# Side-chain changes in a nanobody against kinesin light chain

The target is kinesin light chain from Sordariomyceta, possibly a single domain of it.

Target sequence: MLTSIGNLASTFWKQGRWEEAEKLNIRVLEARKTKLGANHPDTLVSMGNLASTYRIQGRWKEAEKLEVQALEMSKMKLGTDHPDTLASMNDLAGIYWDSTRFEEAKTLMRHCVQLRGVRLGDKHLDYLSAAKTLARWES

Starting nanobody, numbered sequentially along the chain: EVQLVESGGGLVQAGGSLGLSCSASGLVSSDTLLGWYRQAPGKQREFVARILNPENIKYADTVKGRFTISRDNAKNTVYLQMNSLKPEDTAVYYCSSVDPSFQFYWGQGTLVTVSS

Predicted starting complex, target first:
């Protein structure tokens, strides 16, 4: 049930039906919190999905709240340099940038780039993407 | 990588109209979400409008009925027609893009000043 609803929300999102995706993502997130717990990896995925929906809508405070929660839970469960934790860090930096908190965004992205370089290597696509983003922001 | 360049900003009287355009270059497709945001002095950037295709358009409540977003995929250009302008529409207007992998890009902005 929850996985099927989550797949439908992702499909709606890719089709530009963001309000429908938001409603479903809220429903999935609350159900996963109740059934699986706030720290469960699937719950963290749901938080990220909803944050992305808010980010596209320009709802920066709502996106930030969710991504900060997801980042802190990911640090506790997976560790500060785990690839999933670094993905959450990258996404939070993007939210800061989009809301014109440029120095906070650059500081966080520099940490993400450094850690991705150490953990994934300088040829990994995730490292390269973050490094290109940082270069654009600093240019 | 996507580069966005806005144009069309300027000074306009309240009640007037102004058209903005934004040229996109780089890896842009019909699946790329294009949009407009604005930032008034001392305020956070706020959503104005977004378009994926003619059936999937969203406007901020504050601009509905006055602003029209459109895109020309052959020219990789997104437009914002602004009618019935008010002084509170004064802001730097930014073009945005989001690709299917959630990479966000921003233009440098174009200033719109609406005089009373």
């Amino acid at each position: 049930m929850l996985t099927s609803i989550g797949n439908l929300a992702s499909t709606f999102w890719k089709q530009g039906r963001w309000e429908e995706a938001e409603k479903l993502n809220i429903r999935v997130l609350e159900a996963r919190k109740t059934k699986l717990g706030a720290n469960h990896p699937d719950t963290l995925v749901s938080m990220g999905n909803l944050a992305s929906t808010y980010r596209i809508q320009g709802r920066w405070k709502e996106a930030e709240k969710l991504e900060v929660q997801a980042l802190e839970m990911s640090k506790m469960k997976l560790g500060t340099d785990h690839p999933d934790t670094l993905a959450s860090m990258n996404d939070l930096a993007g939210i800061y940038w989009d809301s014109t908190r440029f120095e906070e965004a650059k500081t966080l992205m520099r940490h993400c780039v450094q850690l991705r370089g150490v953990r994934l290597g300088d040829k990994h696509l995730d490292y390269l993407s973050a490094a290109k983003t940082l270069a654009r922001w600093e240019s | 990588e996507v580069q966005l360049v806005e144009s069309g900003g300027g000074l306009v009287q309240a009640g007037g109209s102004l058209g903005l355009s934004c040229s996109a270059s780089g890896l842009v497709s019909s699946d790329t979400l294009l949009g407009w945001y604005r930032q008034a002095p001392g305020k956070q950037r706020e959503f104005v409008a977004r378009i994926l295709n003619p059936e999937n358009i969203k406007y901020a409540d504050t601009v509905k009925g006055r602003f029209t977003i459109s895109r020309d995929n052959a020219k990789n250009t997104v437009y914002l027609q602004m009618n019935s302008l008010k002084p509170e529409d004064t802001a730097v207007y930014y073009c945005s893009s989001v690709d299917p992998s959630f990479q966000f890009y921003w233009g440098q902005g174009t200033l719109v000043t609406v005089s009373s």

All structures here are computed, and every effect comes from comparing predicted interfaces, not from measurement.

## Binder contacts near target W18 and I56

The L33T change in CDR1 is predicted to make the binder bind less well than the reference, which for now is the starting design. Both leucine and threonine lie against target W18, so the contact itself survives. Threonine is shorter and carries a hydroxyl, and its polarity may suit the large aromatic ring less well. L33 stays.

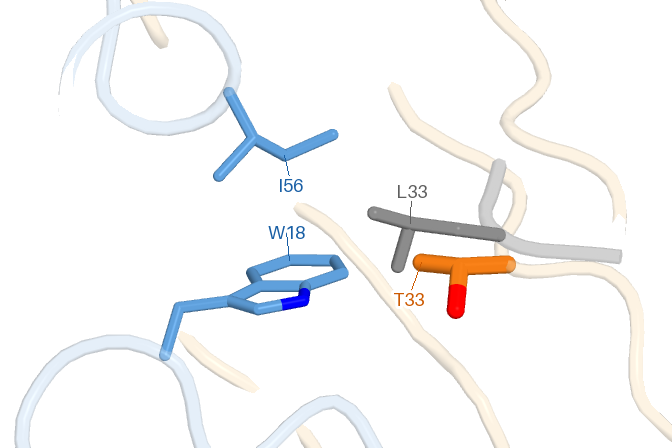
The L33T change beside target W18 and I56, with the old side chain in gray, the new one in orange and target residues in blue. Throughout, dashed lines are the polar contacts of just the one model drawn; only those that persist from model to model count as bonds in the text.

The F104L mutant, in CDR3, is probably as good a binder as the reference. Phenylalanine rests on target R55 and I56, whereas leucine keeps I56 and exchanges R55 for D98. Elsewhere, the binder gains some contacts around target G16 and W18, while its Y37 parts from target W60. An aromatic ring seems dispensable at position 104, but the reference is unchanged.

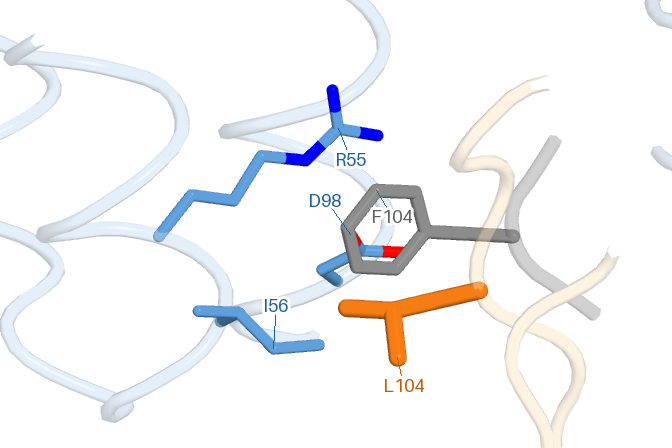
The F104L change with target R55, I56 and D98.

## The target surface from K14 to W18

Changing L52F and N56W together in CDR2 moves predicted binding downward. Binder L52 sits against target Q15 and binder N56 against target G16. In the mutant, F52 only grazes target K14, and W56 takes over the contact with Q15. The larger rings may fit this stretch poorly, although neither can be blamed separately. Both are discarded.

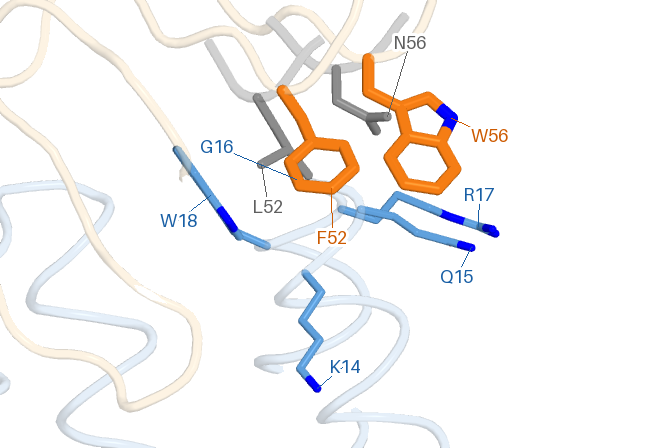
The L52F and N56W changes near target K14, Q15, G16, R17 and W18.

With L33V in CDR1 and P100D in CDR3, the binder likely ranks above the reference. Valine keeps the contact with target W18, position 100 has no lasting contact either before or after, and binder F104 now also meets target D98. Valine resembles threonine in shape but is wholly nonpolar, while replacing proline may free the CDR3 backbone. Either could contribute, and the double mutant becomes the reference.

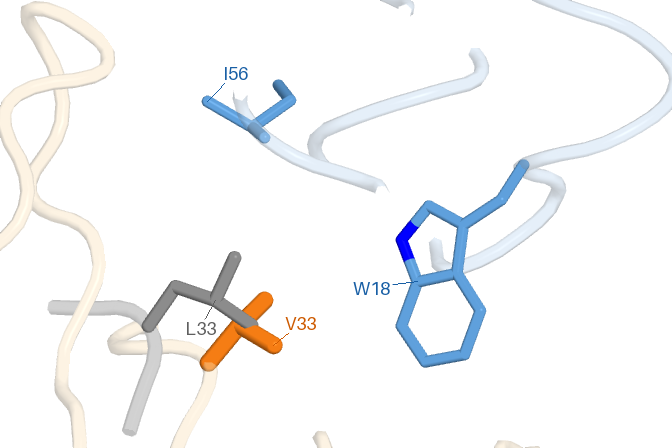
The L33V change beside target W18 and I56.

The CDR2 change R50Y is predicted to reduce affinity. Tyrosine lies on target W18, as arginine does, and also reaches target I56. Further contacts appear, including binder F47 with target Q57, but framework W106 loses target W60. The added contacts evidently do not compensate, perhaps because arginine's flexible, positively charged side chain suits the tryptophan ring better. R50 is retained.

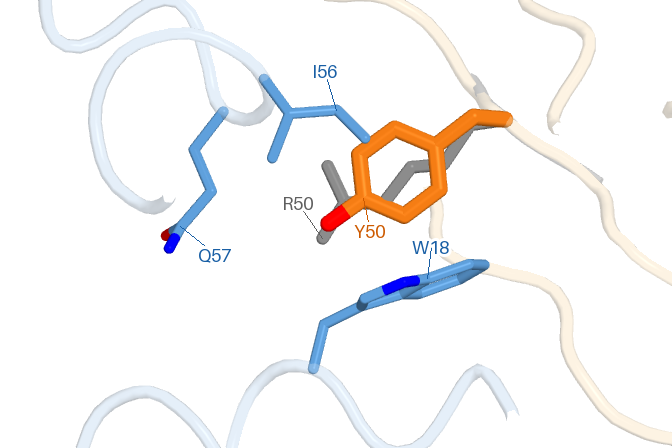
The R50Y change with target W18, I56 and Q57.

On its own, L52W is expected to make the binder bind the target much worse. Leucine and tryptophan both rest on target Q15, so the contacts do not explain the drop. One possibility, consistent with the earlier mutant containing F52, is that this position accommodates a bulky ring poorly. Leucine remains.

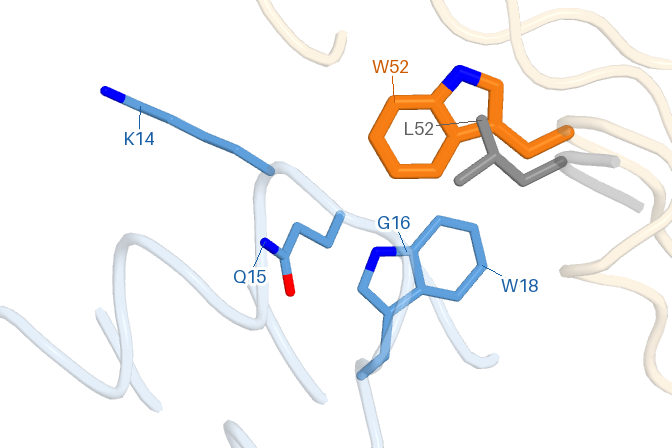
The L52W change near target K14, Q15, G16 and W18.

## Charged and polar positions in CDR2 and CDR3

Compared with the reference, the CDR3 mutant Y105R is probably an equally good binder. Tyrosine only brushes target R136, and arginine brings a second positive charge close to it. Binder D100 also gains a contact with target K14. Any repulsion may be small or offset, since long side chains can turn toward solvent. The change is not adopted.

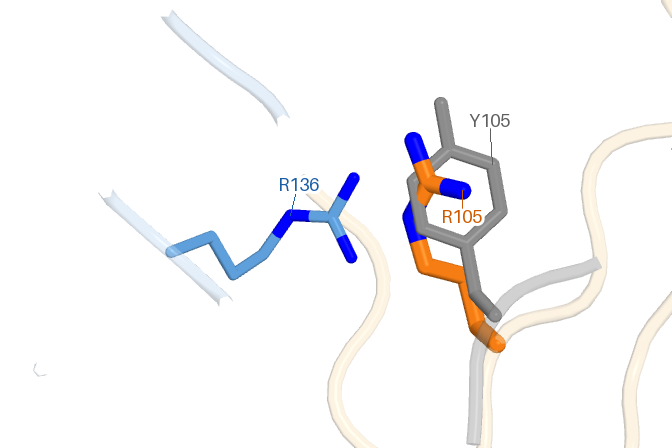
The Y105R change beside target R136.

For the CDR2 combination R50E, L52F and N56E, predicted binding goes sharply downward. In the reference, these positions meet target W18, Q15 and G16, respectively. The mutant cannot be placed reliably on the target, so its contacts are unknown. Adding acidic groups near a surface that carries target E19 could be unfavorable, as could the ring at position 52. None of the changes is kept.

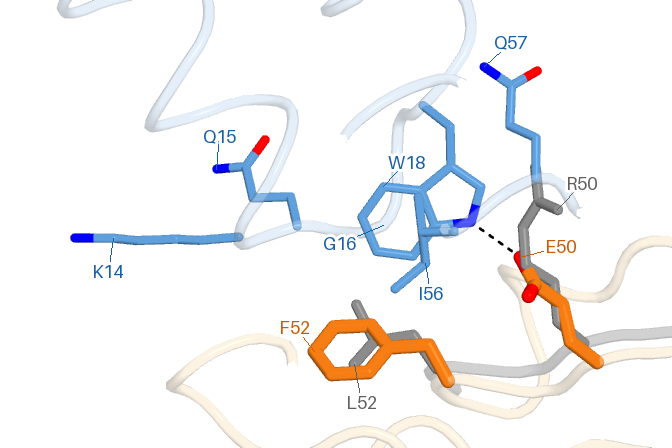
The R50E and L52F changes with target K14, Q15, G16, W18, I56 and Q57.

With V33L, D100P and Q103E, the binder likely ranks far below the reference. The first two changes restore the starting residues, with L33 still on target W18 and P100 still lacking a stable partner. In CDR3, Q103 hydrogen-bonds to target R55, whereas E103 hydrogen-bonds to target T133 and forms a salt bridge with R136. Undoing the earlier beneficial pair plausibly contributes to the loss, and the separate effect of Q103E is unknown. The reference stands.

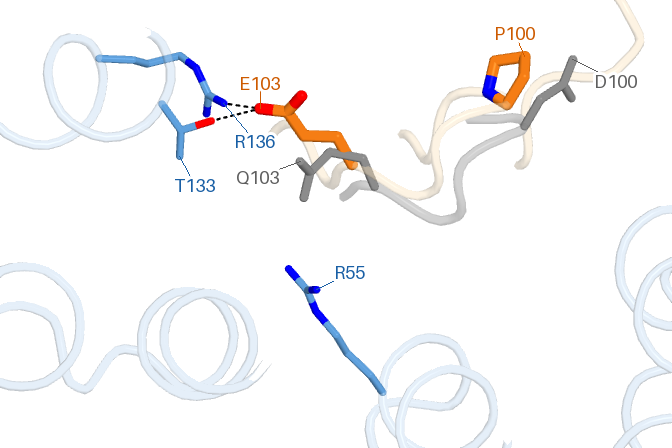
The Q103E and D100P changes with target R55, T133 and R136.

Together, R50K, V98S and F104W are predicted to reduce affinity greatly. In the reference, binder R50 lies on target W18, binder V98 on target I56, and binder F104 among target R55, I56, W60 and D98. No dependable binding arrangement emerges for the mutant. Serine removes nonpolar surface, tryptophan adds bulk and lysine lacks arginine's flat end group, so any of them could matter. All are dropped.

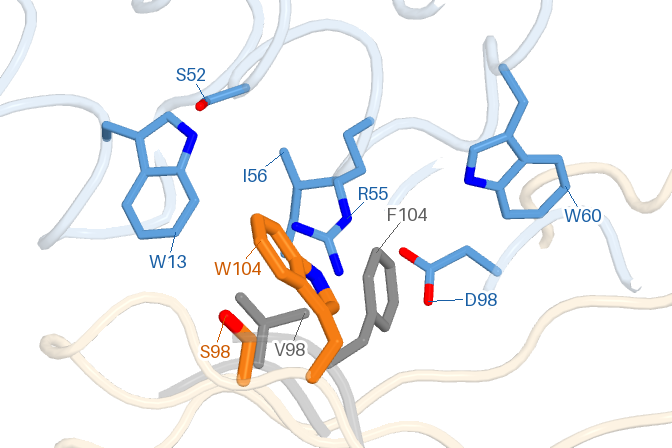
The F104W and V98S changes with target W13, S52, R55, I56, W60 and D98.

The N56S change in CDR2 is predicted to make the binder bind the target better. Asparagine contacts target G16, while serine in this model lies against target W18. Binder V33 and R50 both gain contact with target W13. A smaller side chain may let the loop settle more closely, to the benefit of its neighbors. This mutant becomes the reference.

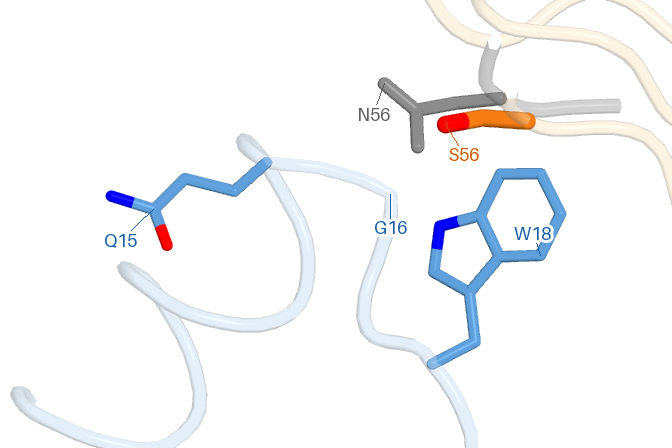
The N56S change beside target Q15, G16 and W18.

## CDR3 between target W13 and R136

The mutant carrying Q103E, F104L and Y105E is probably a stronger binder than the reference. Position 103 remains peripheral, skimming target R55 and now I56, and L104 preserves phenylalanine's contacts with target I56, W60 and D98. Y105 has no consistent partner, but E105 forms a salt bridge with target R136. Framework Y37 also gains a hydrogen bond to the backbone of target G58.

The charge pair is an attractive explanation, since F104L alone makes little difference in the starting design. However, Y105E is not tested alone, and the tolerance of arginine there suggests that charge is not decisive by itself. All three changes enter the reference.

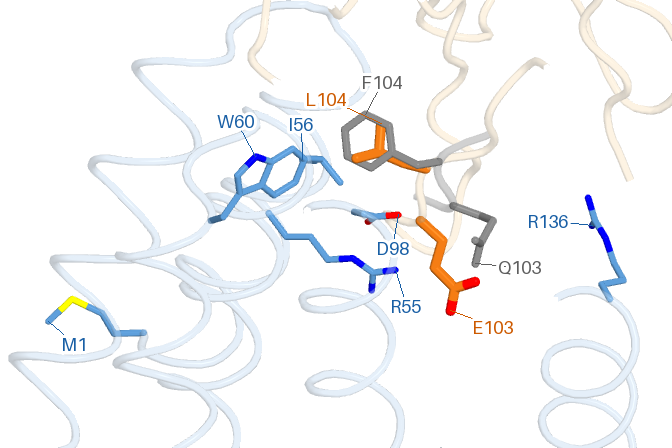
The F104L and Q103E changes with target R55, I56, W60, D98 and R136.

With F102H, predicted binding moves steeply downward. Phenylalanine spans target S10, W13 and I56. Histidine keeps only W13, to which it also hydrogen-bonds, and binder Y37 loses its hold on target G58. The new polar bond seems a poor substitute for a broad nonpolar ring bridging neighboring helices. F102 is kept.

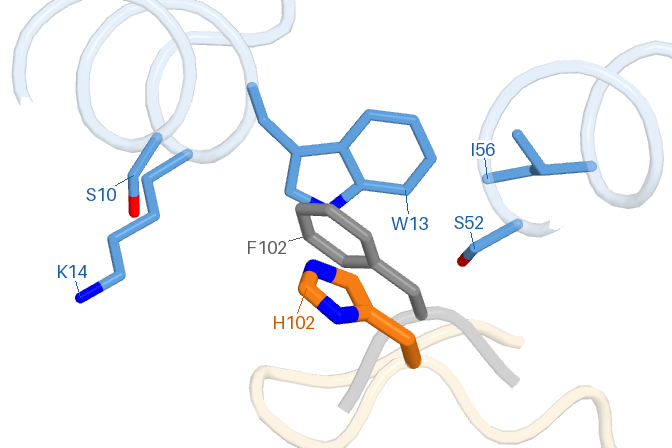
The F102H change among target S10, W13, K14, S52 and I56.

With I51M, F102V and L104W, the binder likely falls far below the reference. Binder position 51 loses a marginal contact with target W18, and V102 reaches only target W13. W104 keeps leucine's partners, but binder Y37 and R45 lose interactions with target W60, and the Y37 bond to target G58 disappears. The shortened reach at 102 echoes the histidine mutant, though crowding by tryptophan could also disturb the framework. The reference is unchanged.

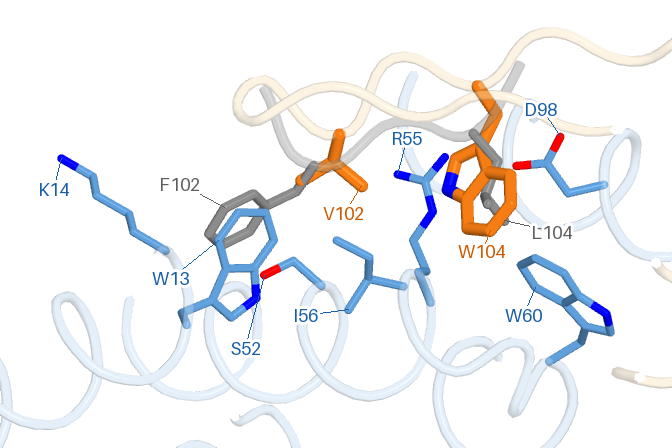
The L104W and F102V changes with target W13, K14, S52, R55, I56, W60 and D98.

The V98I change is predicted to be affinity-reducing. Both side chains sit against target W13 and I56, but the hydrogen bond from binder Y37 to target G58 is again lost. Valine may already fill the available space, so that an extra carbon nudges the binder out of position. V98 stays.

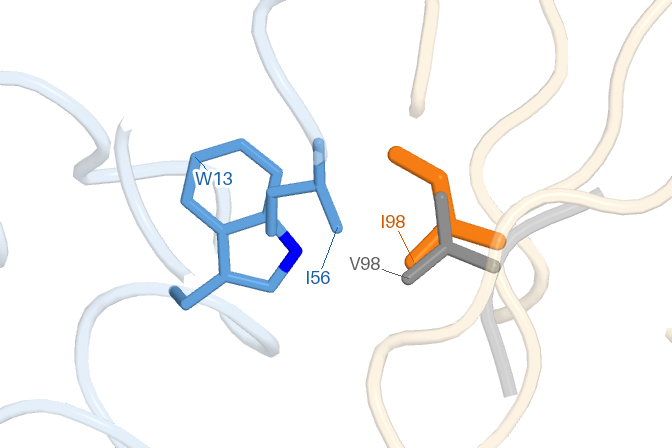
The V98I change beside target W13 and I56.

## CDR2 around target G16

Combining R50N, L52F and I57L is expected to make the binder bind much worse. N50 still meets target W18, F52 shifts from target Q15 to K14, and binder position 57 trades a faint contact with W18 for one with Q15. Further away, binder Y37 loses target G58 and binder F102 loses target I56. This suggests a shift of the whole binder, without identifying the change responsible. None is carried forward.

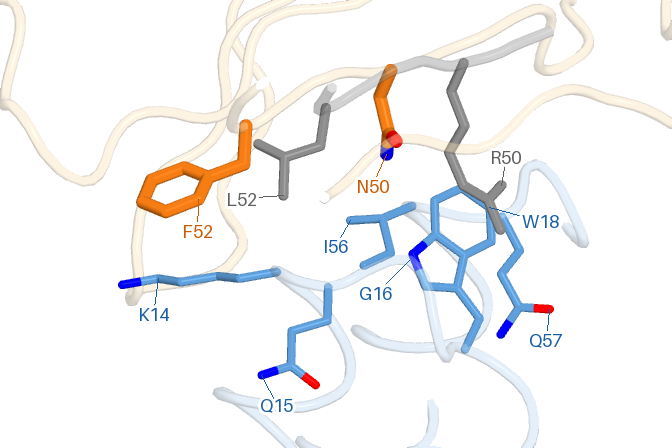
The L52F and R50N changes with target K14, Q15, G16, W18, I56 and Q57.

Against the reference, the S56L mutant is probably a far weaker binder. Serine lies on target G16 in the current reference, whereas leucine meets target R17. Binder R50 gains a salt bridge with target E19 and binder V98 reaches target W18, but binder K58 loses W18 and binder Y37 loses target G58. Leucine is plausibly too large for a close approach to the glycine, in keeping with the benefit of serine over asparagine. S56 is retained.

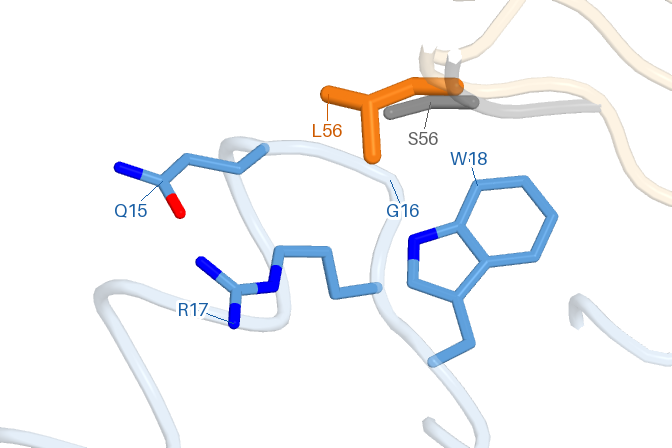
The S56L change near target Q15, G16, R17 and W18.

## The interface as a whole

The best design carries L33V, N56S, P100D, Q103E, F104L and Y105E. It is predicted to bind far better than the starting nanobody, and its interface is modelled with confidence.

Final sequence: EVQLVESGGGLVQAGGSLGLSCSASGLVSSDTVLGWYRQAPGKQREFVARILNPESIKYADTVKGRFTISRDNAKNTVYLQMNSLKPEDTAVYYCSSVDDSFELEWGQGTLVTVSS

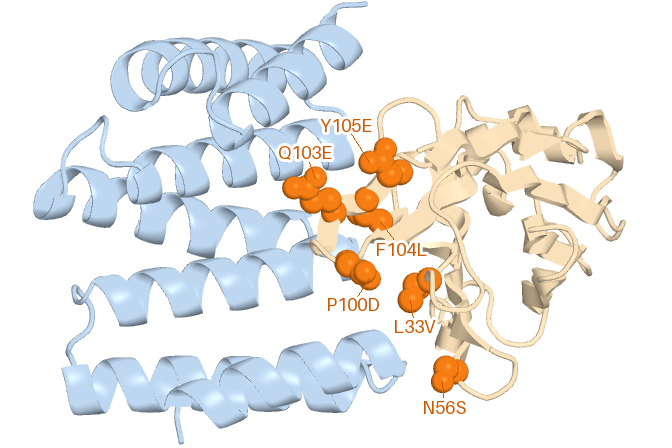
The final complex, with the target in pale blue, the binder in pale orange and side chains that differ from the start as orange spheres.

The predictions favor closely fitted nonpolar side chains over target W13, W18 and I56. On the binder, these are phenylalanine at 102, valine at 98 and valine at 33, although V33 is supported only together with D100. Leucine and phenylalanine both serve at 104. In CDR2, the models prefer arginine at 50 against target W18, leucine at 52 against target Q15, and a small serine at 56 beside target G16.

Binder Y37, Q39, Q44, R45 and W106, all in the framework, cover the target surface around G58, W60, D98 and T100. They are never varied, so their importance is inferred from contacts alone. Complementary charges complete the modelled interface, with binder K58 pairing with target E19, binder E1 with target K132 and R136, and binder E105 with R136.

The predictions disfavor threonine at binder position 33, aromatic rings at 52, bulk at 56, enlargement at 98, and replacement of R50 or F102. Tryptophan at 104 is also suspect, though it appears only in combinations. A new hydrogen bond or salt bridge does not by itself improve predicted binding, and the favored designs add such interactions while preserving the fit of the surrounding side chains.